The target was a putative DNA-binding ribbon-helix-helix protein from Sulfurisphaera.

Target sequence: MKISIPKEWYEILLKISKDRKVKFNDLVIQIYNSSECLNLQYVEPTKYKNINVECECKDLIKHLKYYLFCLHE

Starting nanobody binder (both chains numbered sequentially, not by an antibody scheme): QVQLVESGGGLVQTGGSLRLSCAASGRTSSIYAMGWFRQAPGKEREFVSSILLSGGSTFYANSVKGRFTISRDNAKNTVYLQMNSLKAEDTAVYYCAASNLDTEFGYIRELYDYWGQGTQVTVSS

The predicted pose of the binder on its target:
């Protein structure tokens, strides 16, 4: 599936993927199935990046937001 | 494989100035950004300033703009934080950080790979 996410979210996720030695797509699937979150400071984004994810993930962007910022909607 | 050592912390009166230094050693060729964070007791570590080593672009938290200046030594892997017009609210342990990413999002602590031990800055009235 194609999704548009803030560029800084992508950079954070890419770094986590590299640090854990997990492929980016596998990390996204792990986040979708996880209840943990990082509690990073949320800032309204202005730049976006289109990414392709091999996942049939309903509300994936909401899960990524929760994981990064511990924010529910 | 990168070590960061902060220095220059201490006790200073309000309105005073202090200059922090951060010396990087080890595999420094992979470092593209350096920054300063600070942590007051009972608070989370917060962004202060960062610099891109390739282009020299600088970034500041709103609370320090106009008072703090980040700079680098071109001949050394050393970054400085010049702190002027110090306030009691600036009292914290100041940490140097370095990233393998050439990132404009230097306020995000998760993007930093290496951290120093911290240096105490205390601003008294």
């Amino acid at each position: 599936m194609k999704i548009s996410i803030p560029k800084e979210w992508y950079e954070i996720l890419l770094k986590i993927s590299k640090d854990r030695k997990v492929k980016f797509n596998d990390l996204v699937i792990q986040i979708y199935n996880s209840s943990e979150c990082l509690n990073l400071q949320y800032v309204e984004p202005t730049k976006y990046k289109n990414i392709n994810v091999e996942c049939e993930c309903k509300d994936l962007i909401k899960h990524l937001k929760y994981y990064l910022f511990c924010l529910h909607e | 494989q990168v070590q960061l050592v902060e220095s220059g912390g201490g006790l200073v009166q309000t309105g005073g100035s202090l200059r922090l230094s951060c010396a990087a050693s080890g595999r420094t060729s992979s470092i593209y950004a350096m920054g300063w964070f600070r942590q007051a007791p009972g608070k989370e570590r917060e962004f202060v300033s960062s610099i891109l080593l390739s282009g020299g672009s600088t970034f500041y938290a709103n609370s320090v703009k106009g008072r703090f200046t980040i700079s680098r030594d071109n001949a050394k892997n050393t970054v400085y934080l010049q702190m002027n017009s110090l306030k009691a609210e600036d009292t914290a342990v100041y940490y140097c950080a370095a990233s393998n990413l050439d990132t404009e999002f230097g306020y995000i602590r998760e993007l930093y790979d290496y951290w120093g031990q911290g240096t105490q800055v205390t601003v008294s009235s």

All structures and binding effects described here were computed, and none was measured in an experiment.

## Round 1

Binder Thr103 was mutated to Asn and Phe105 to Trp, and the predicted effect was negative. In the starting design, both residues faced a target helix from the CDR3 loop: Thr103 hydrogen-bonded to target Glu11, and Phe105 lay against target Lys7, Glu8 and Glu11. The variant could not be placed reliably, so its contacts were unknown. The larger indole may have fitted poorly. The starting design remained the parent sequence.

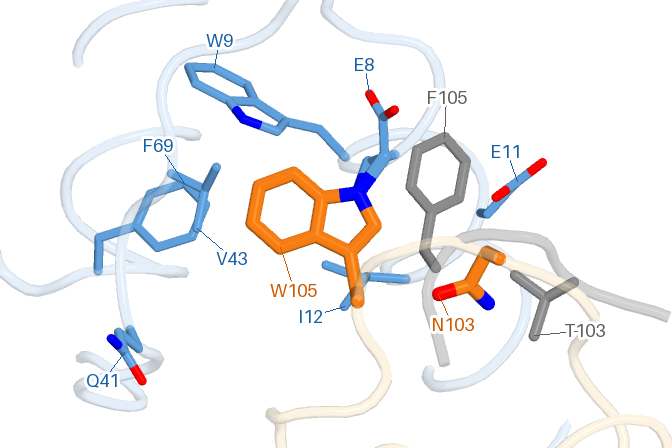
Phe105 to Trp and Thr103 to Asn, with old side chains in gray, new ones in orange and target residues, including Glu8, Glu11 and Ile12, in blue. Each close-up shows one of several predicted models, with close polar atoms joined by dashes; the discussion ignores those that don't recur across predictions.

## Round 2

Mutating binder Leu111 to Val and Asp113 to Trp had a negative predicted effect. Leu111 had covered target Glu11, Ile12 and Lys15, while Asp113 formed a salt bridge with target Lys15 despite lying near the like-charged Asp19. No dependable pose emerged. Valine has less reach and tryptophan has no charge, so either could have weakened the hold on Lys15. Neither was kept.

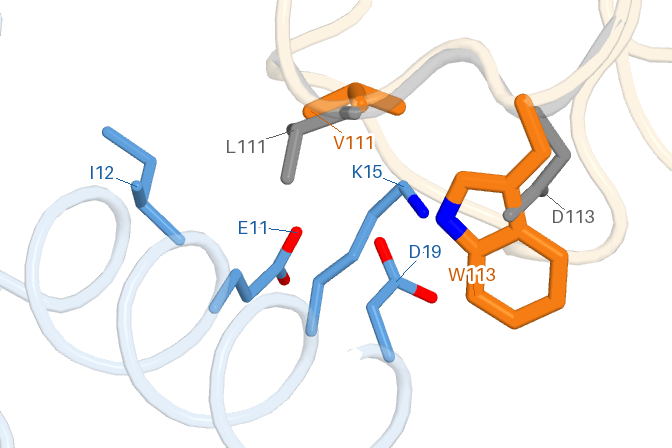
Asp113 to Trp and Leu111 to Val, overlaid on the parent pose beside target Glu11, Ile12, Lys15 and Asp19.

## Round 3

For binder Tyr107 to Phe with Leu111 to Asn, the predicted effect was negative. Tyr107 had rested against Val43 in a target loop, and it lost only its hydroxyl. Asn111 was the sharper chemical change, offering a polar amide where leucine had met the hydrophobic target Ile12. That made it the likelier cause, though the variant's position was uncertain. The parent sequence stood.

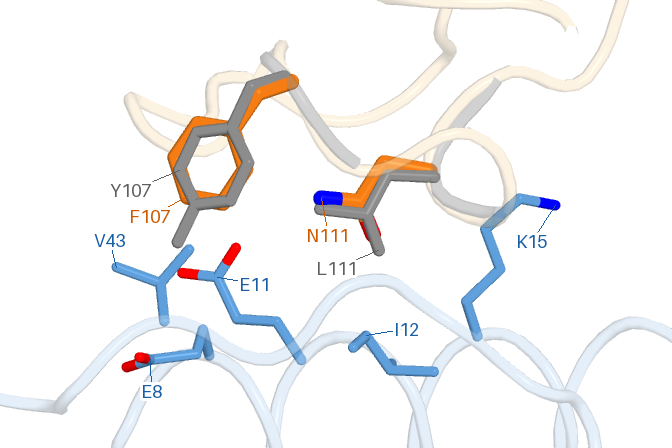
Leu111 to Asn and Tyr107 to Phe, overlaid on the parent pose near target Ile12, Lys15 and Val43.

## Round 4

Binder Tyr32 to Lys, Glu104 to Ser and Arg109 to Pro together gave a negative predicted effect. Neither Tyr32, in CDR1, nor Arg109, in CDR3, had touched the target consistently, but Glu104 had formed a salt bridge with target Lys47. Serine could not replace that charge, and proline may also have distorted the loop. The variant lacked a credible binding mode and was dropped.

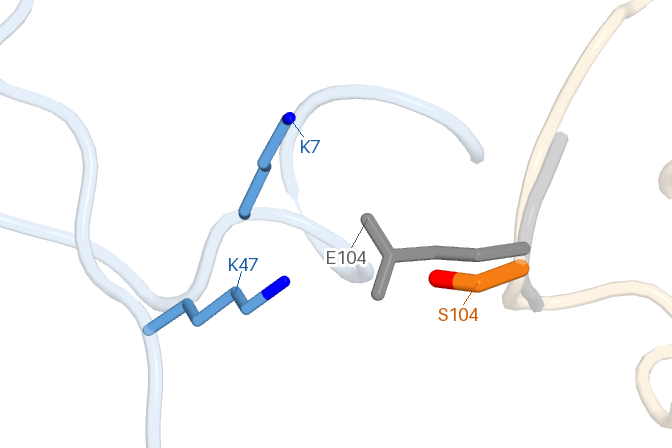
Glu104 to Ser, overlaid on the parent pose with target Lys7 and Lys47.

## Round 5

Binder Tyr32 was mutated to Ser, Leu101 to Val and Glu110 to Phe. The predicted effect was strongly positive. Glu110 had leaned on target Leu40 alone, whereas Phe110 spread across target Ile12, Lys15, Ile16 and Leu40. Val101 retained leucine's contact with target Lys15, Ser32 made no lasting contact, and binder Leu111 lost its contact with target Glu11.

Replacing a carboxylate with an aromatic ring on this largely hydrophobic patch was the most plausible source of the gain, although no variant isolated it. All three mutations entered the parent sequence.

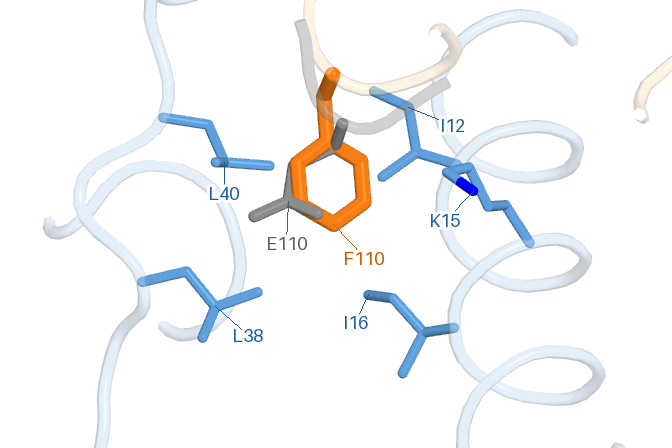
Glu110 to Phe among target Ile12, Lys15, Ile16, Leu38 and Leu40.

## Round 6

With binder Phe105 to Ser and Leu111 to Tyr, the predicted effect was strongly negative. Serine removed the ring that had lain along target Lys7, Glu8 and Glu11, charged residues whose carbon stems can support nonpolar packing. Tyrosine added bulk where Leu111 had met target Ile12 and Lys15. The complex was too uncertain to separate lost surface from crowding, and both mutations were discarded.

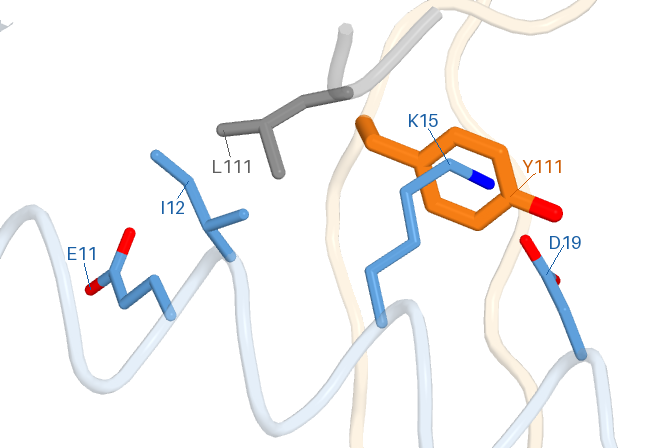
Leu111 to Tyr, overlaid on the parent pose next to target Glu11, Ile12, Lys15 and Asp19.

## Round 7

This round combined binder Phe105 to Trp, Ile108 to Leu and Phe110 to Trp, with a large negative predicted effect. Ile108 had spanned target Glu8 and Ile12 on the helix and Val43 in the loop, between the patches covered by the two phenylalanines. All three replacements were hydrophobic, yet no trustworthy pose resulted, suggesting that shape mattered as well as hydrophobicity. The parent sequence was unchanged.

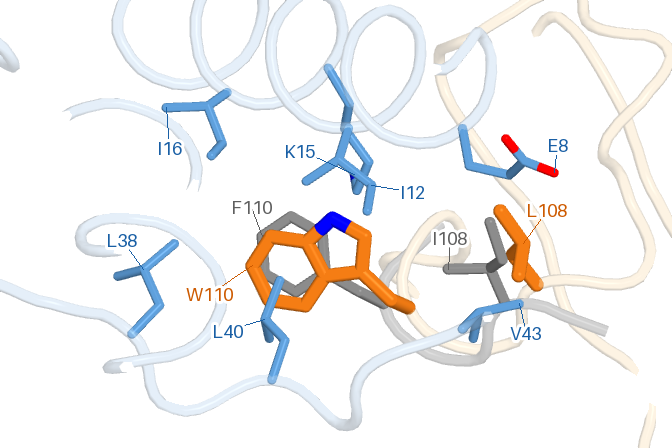
Phe110 to Trp and Ile108 to Leu, with target residues including Ile12, Ile16, Leu40 and Val43.

## Round 8

Binder Glu104 to Ser was paired with Phe110 to Trp, and the predicted effect was strongly negative. In the parent sequence, Glu104 now formed salt bridges with both target Lys7 and Lys47, though it also sat near target Glu11. Serine gave up those attractions, and tryptophan may have been too broad for the space between target Ile12, Ile16 and Leu40. The binding mode became unclear, and the pair was dropped.

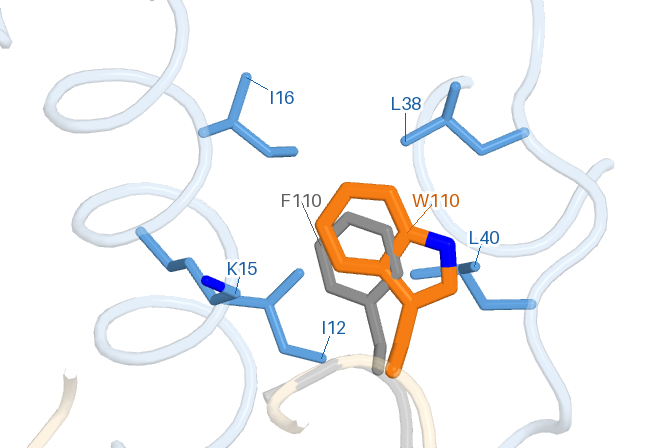
Phe110 to Trp beside target Ile12, Lys15, Ile16, Leu38 and Leu40.

## Round 9

Mutating binder Thr103 to Tyr and Arg109 to Ala had a positive predicted effect. Tyr103 exchanged threonine's hydrogen bond to target Glu11 for packing against the same residue, and the backbone of binder Glu104 gained a hydrogen bond to it. Ala109 gave up a hydrogen bond that arginine had by then formed with target Gln41, but the binder's framework Glu44 now hydrogen-bonded to Gln41 and rested against it. Binder Tyr107 slipped away from target Val43.

Both polar partners thus found replacements, which may have let the added aromatic surface count as a net gain. The two mutations were carried forward together.

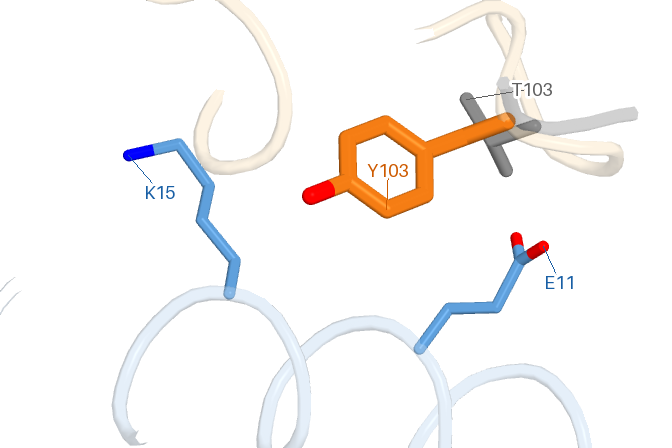
Thr103 to Tyr with target Glu11 and Lys15.

## Round 10

Binder Tyr103 was returned to Thr, alongside Glu104 to Ser and Phe110 to Asn. The predicted effect was large and negative. These changes removed the ring over target Glu11, the charge between target Lys7 and Lys47, and the ring over target Ile12, Ile16 and Leu40. Small polar side chains probably could not stand in for all of these, and the variant had no well-defined placement. None was retained.

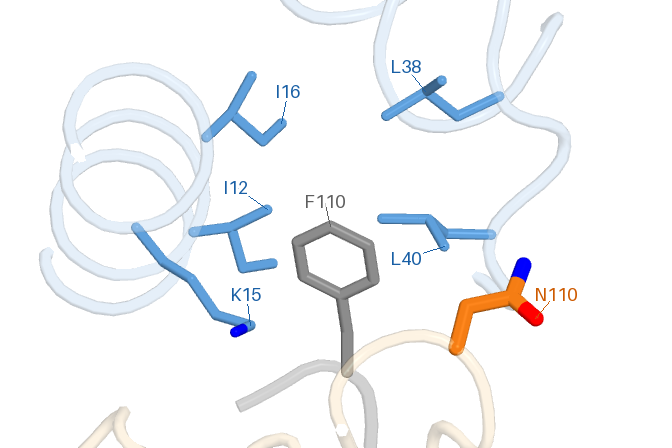
Phe110 to Asn facing target Ile12, Lys15, Ile16, Leu38 and Leu40.

## Round 11

For binder Phe110 to Met with Leu111 to Phe, the predicted effect was strongly negative. These neighbors had shared target Ile12 and Lys15, and Leu111 was again touching target Glu11. The mutations preserved nonpolar character but moved the ring along by one position. No reliable complex was obtained, hinting that the two sites needed different shapes. The parent sequence stayed in place.

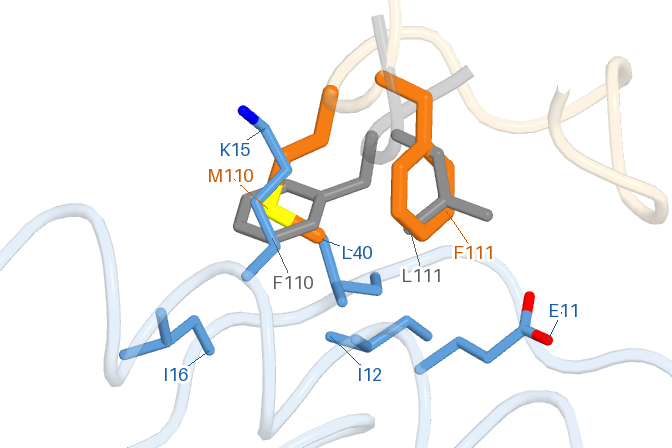
Phe110 to Met and Leu111 to Phe, with target Glu11, Ile12, Lys15, Ile16 and Leu40.

## Round 12

Binder Phe105 to Ile, Ile108 to Val and Phe110 to Tyr produced a strongly negative predicted effect. Phe105 had by now added packing with target Lys47 and a backbone hydrogen bond to target Glu11. Isoleucine lacked its flat face, valine shortened the side chain spanning target Ile12 and Val43, and tyrosine brought a hydroxyl to the patch around target Ile16. Any of these could have unsettled the pose, and the set was rejected.

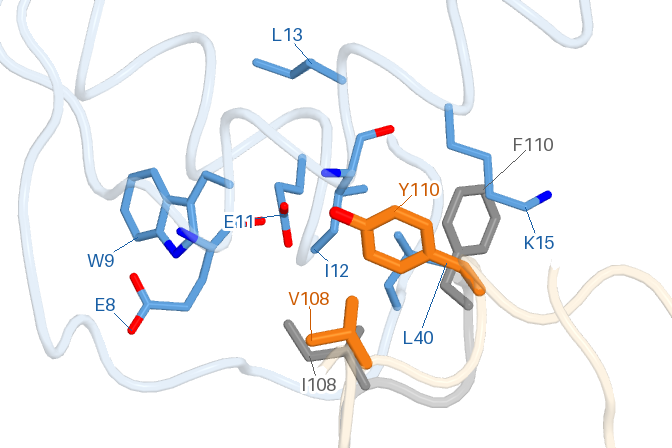
Phe110 to Tyr and Ile108 to Val, overlaid on the parent pose near target Glu8, Ile12, Lys15 and Leu40.

## Round 13

When binder Tyr107 was mutated to Trp and Leu111 to Glu, the predicted effect was strongly negative. Tyr107 had only grazed target Glu8, Val43 and Thr46. Glu111 might have paired with target Lys15, but it also brought a charge toward target Ile12 and the like-charged Glu11, which seemed the likelier problem. The variant's placement was unreliable, and it was set aside.

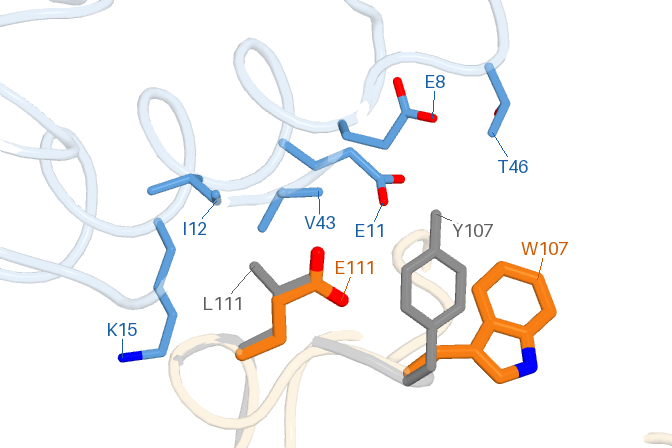
Leu111 to Glu and Tyr107 to Trp, overlaid on the parent pose with target residues including Glu11, Ile12, Lys15 and Val43.

## Round 14

Binder Tyr103 to Leu, Phe105 to Ser and Tyr107 to Asp had a large negative predicted effect. Three aromatic rings disappeared at once, two of which had lain against target Glu11. Aspartate also introduced a negative charge at a position bordering target Glu8. Lost packing and repulsion were both plausible, but no convincing pose was available to distinguish them. The parent sequence was kept.

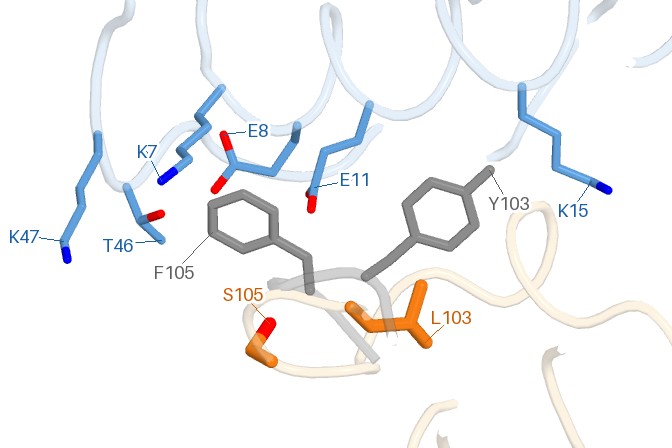
Phe105 to Ser and Tyr103 to Leu near target Lys7, Glu8, Glu11, Lys15 and Lys47.

## Round 15

Binder Ser32 was returned to Tyr and Gly106 was mutated to Thr. The predicted effect was positive. Neither position touched the target consistently before or after, and the one contact gained was between binder Val101 and target Lys18, so the contacts offered little explanation. Replacing a flexible glycine may have steadied CDR3, or Tyr32 may have supported it from CDR1. Both mutations joined the parent sequence.

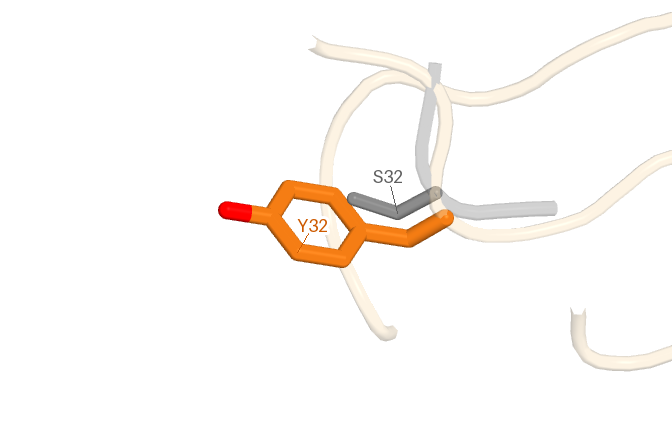
Ser32 to Tyr, with no target residue near enough to be drawn.

## Round 16

The combination of binder Phe105 to Tyr, Tyr107 to Arg and Leu111 to Trp gave a strongly negative predicted effect. Arginine might have suited target Glu8 and Glu44, which Tyr107 had only brushed. However, the other mutations enlarged two side chains that already lay against the target helix around Glu11. Crowding could explain why the variant found no dependable pose, and it was not carried forward.

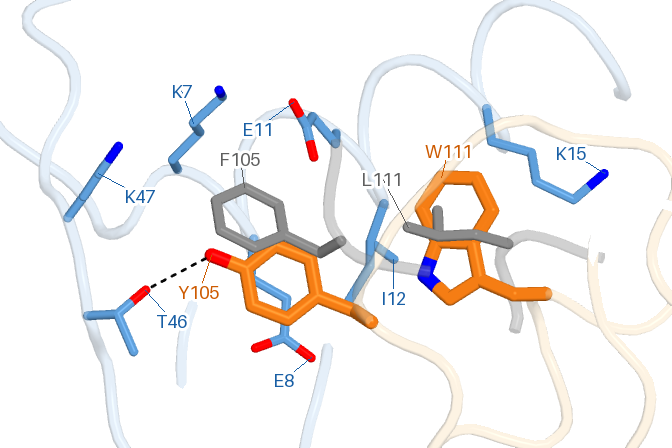
Phe105 to Tyr and Leu111 to Trp, with target residues including Lys7, Glu11, Ile12, Lys15 and Lys47.

## Round 17

Binder Glu104 to Arg with Leu111 to Glu had a strongly negative predicted effect. Arginine reversed the charge that had paired with target Lys7 and Lys47, probably costing more than any attraction to target Glu11 could repay. Glutamate again replaced a nonpolar contact with target Ile12. The resulting complex was poorly defined, and the parent sequence was retained.

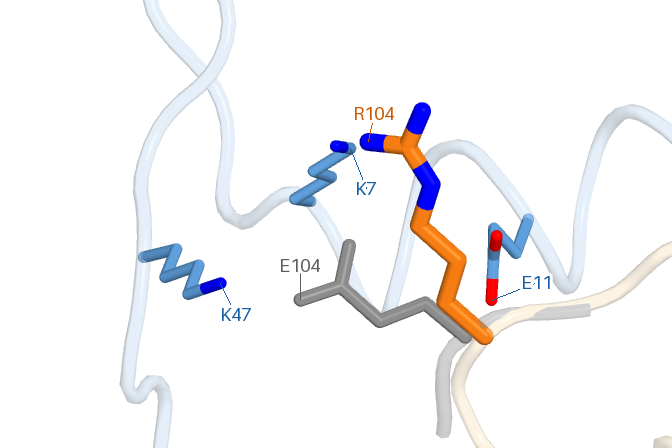
Glu104 to Arg, overlaid on the parent pose with target Lys7, Glu11 and Lys47.

## Round 18

Binder Tyr103 was mutated to Asn, Tyr107 to Phe and Ile108 to Leu, and the predicted effect was strongly negative. Tyr103 had covered target Glu11 and Lys15, a span that asparagine was probably too short to match. Leucine shifted the branch point of the side chain against target Glu8, Ile12 and Val43, while position 107 had little contact to lose. The variant could not be positioned with confidence and was dropped.

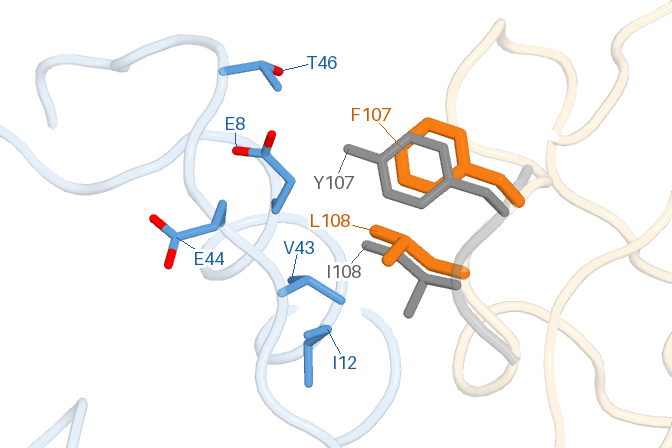
Ile108 to Leu and Tyr107 to Phe, overlaid on the parent pose near target Glu8, Ile12, Val43, Glu44 and Thr46.

## Final design and target preferences

The best design was the one from round 15, with a confidently modelled interface and a strongly positive predicted effect relative to the start. It carried Leu101 to Val, Thr103 to Tyr, Gly106 to Thr, Arg109 to Ala and Glu110 to Phe.

Final sequence: QVQLVESGGGLVQTGGSLRLSCAASGRTSSIYAMGWFRQAPGKEREFVSSILLSGGSTFYANSVKGRFTISRDNAKNTVYLQMNSLKAEDTAVYYCAASNVDYEFTYIAFLYDYWGQGTQVTVSS

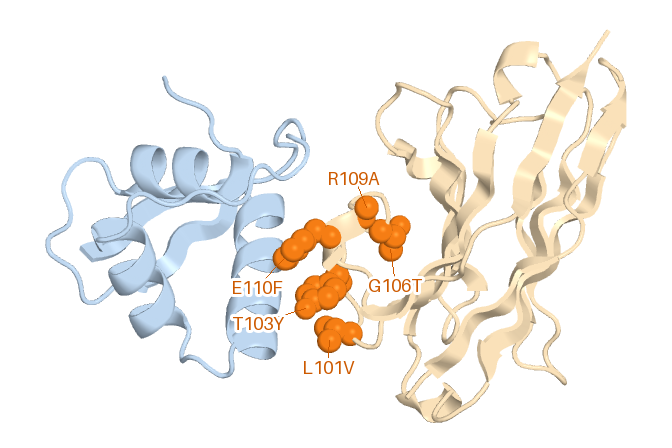
The whole final complex, with the target in pale blue, the binder in pale orange and side chains that differ from the start as orange spheres.

The predictions favored a CDR3 that laid nonpolar side chains along the target helix and its neighboring loop. Binder Phe110 covered target Ile12, Lys15, Ile16 and Leu40, with the medium-sized aliphatic residues Ile108 and Leu111 also meeting Ile12. Binder Phe105 and Tyr103 placed flat rings against the charged stretch from target Lys7 to Lys15.

Around this core, the predictions favored an acidic residue at binder position 104, between target Lys7 and Lys47. At the edges, binder Asn100 and Val101 engaged target Lys18, and framework Glu44 held target Gln41. Binder Asp113 ended near target Asp19 without its original salt bridge, so its value was uncertain.

Because mutations always came in groups, individual preferences remained inferences. Even so, every variant that altered binder Glu104, Phe105, Ile108 or Leu111, or replaced Phe110 once it was present, fared worse. The predictions therefore favored keeping those side chains and avoiding loss of the negative charge at 104, polar groups against target Ile12, and changes of size or branching in the core, even conservative ones.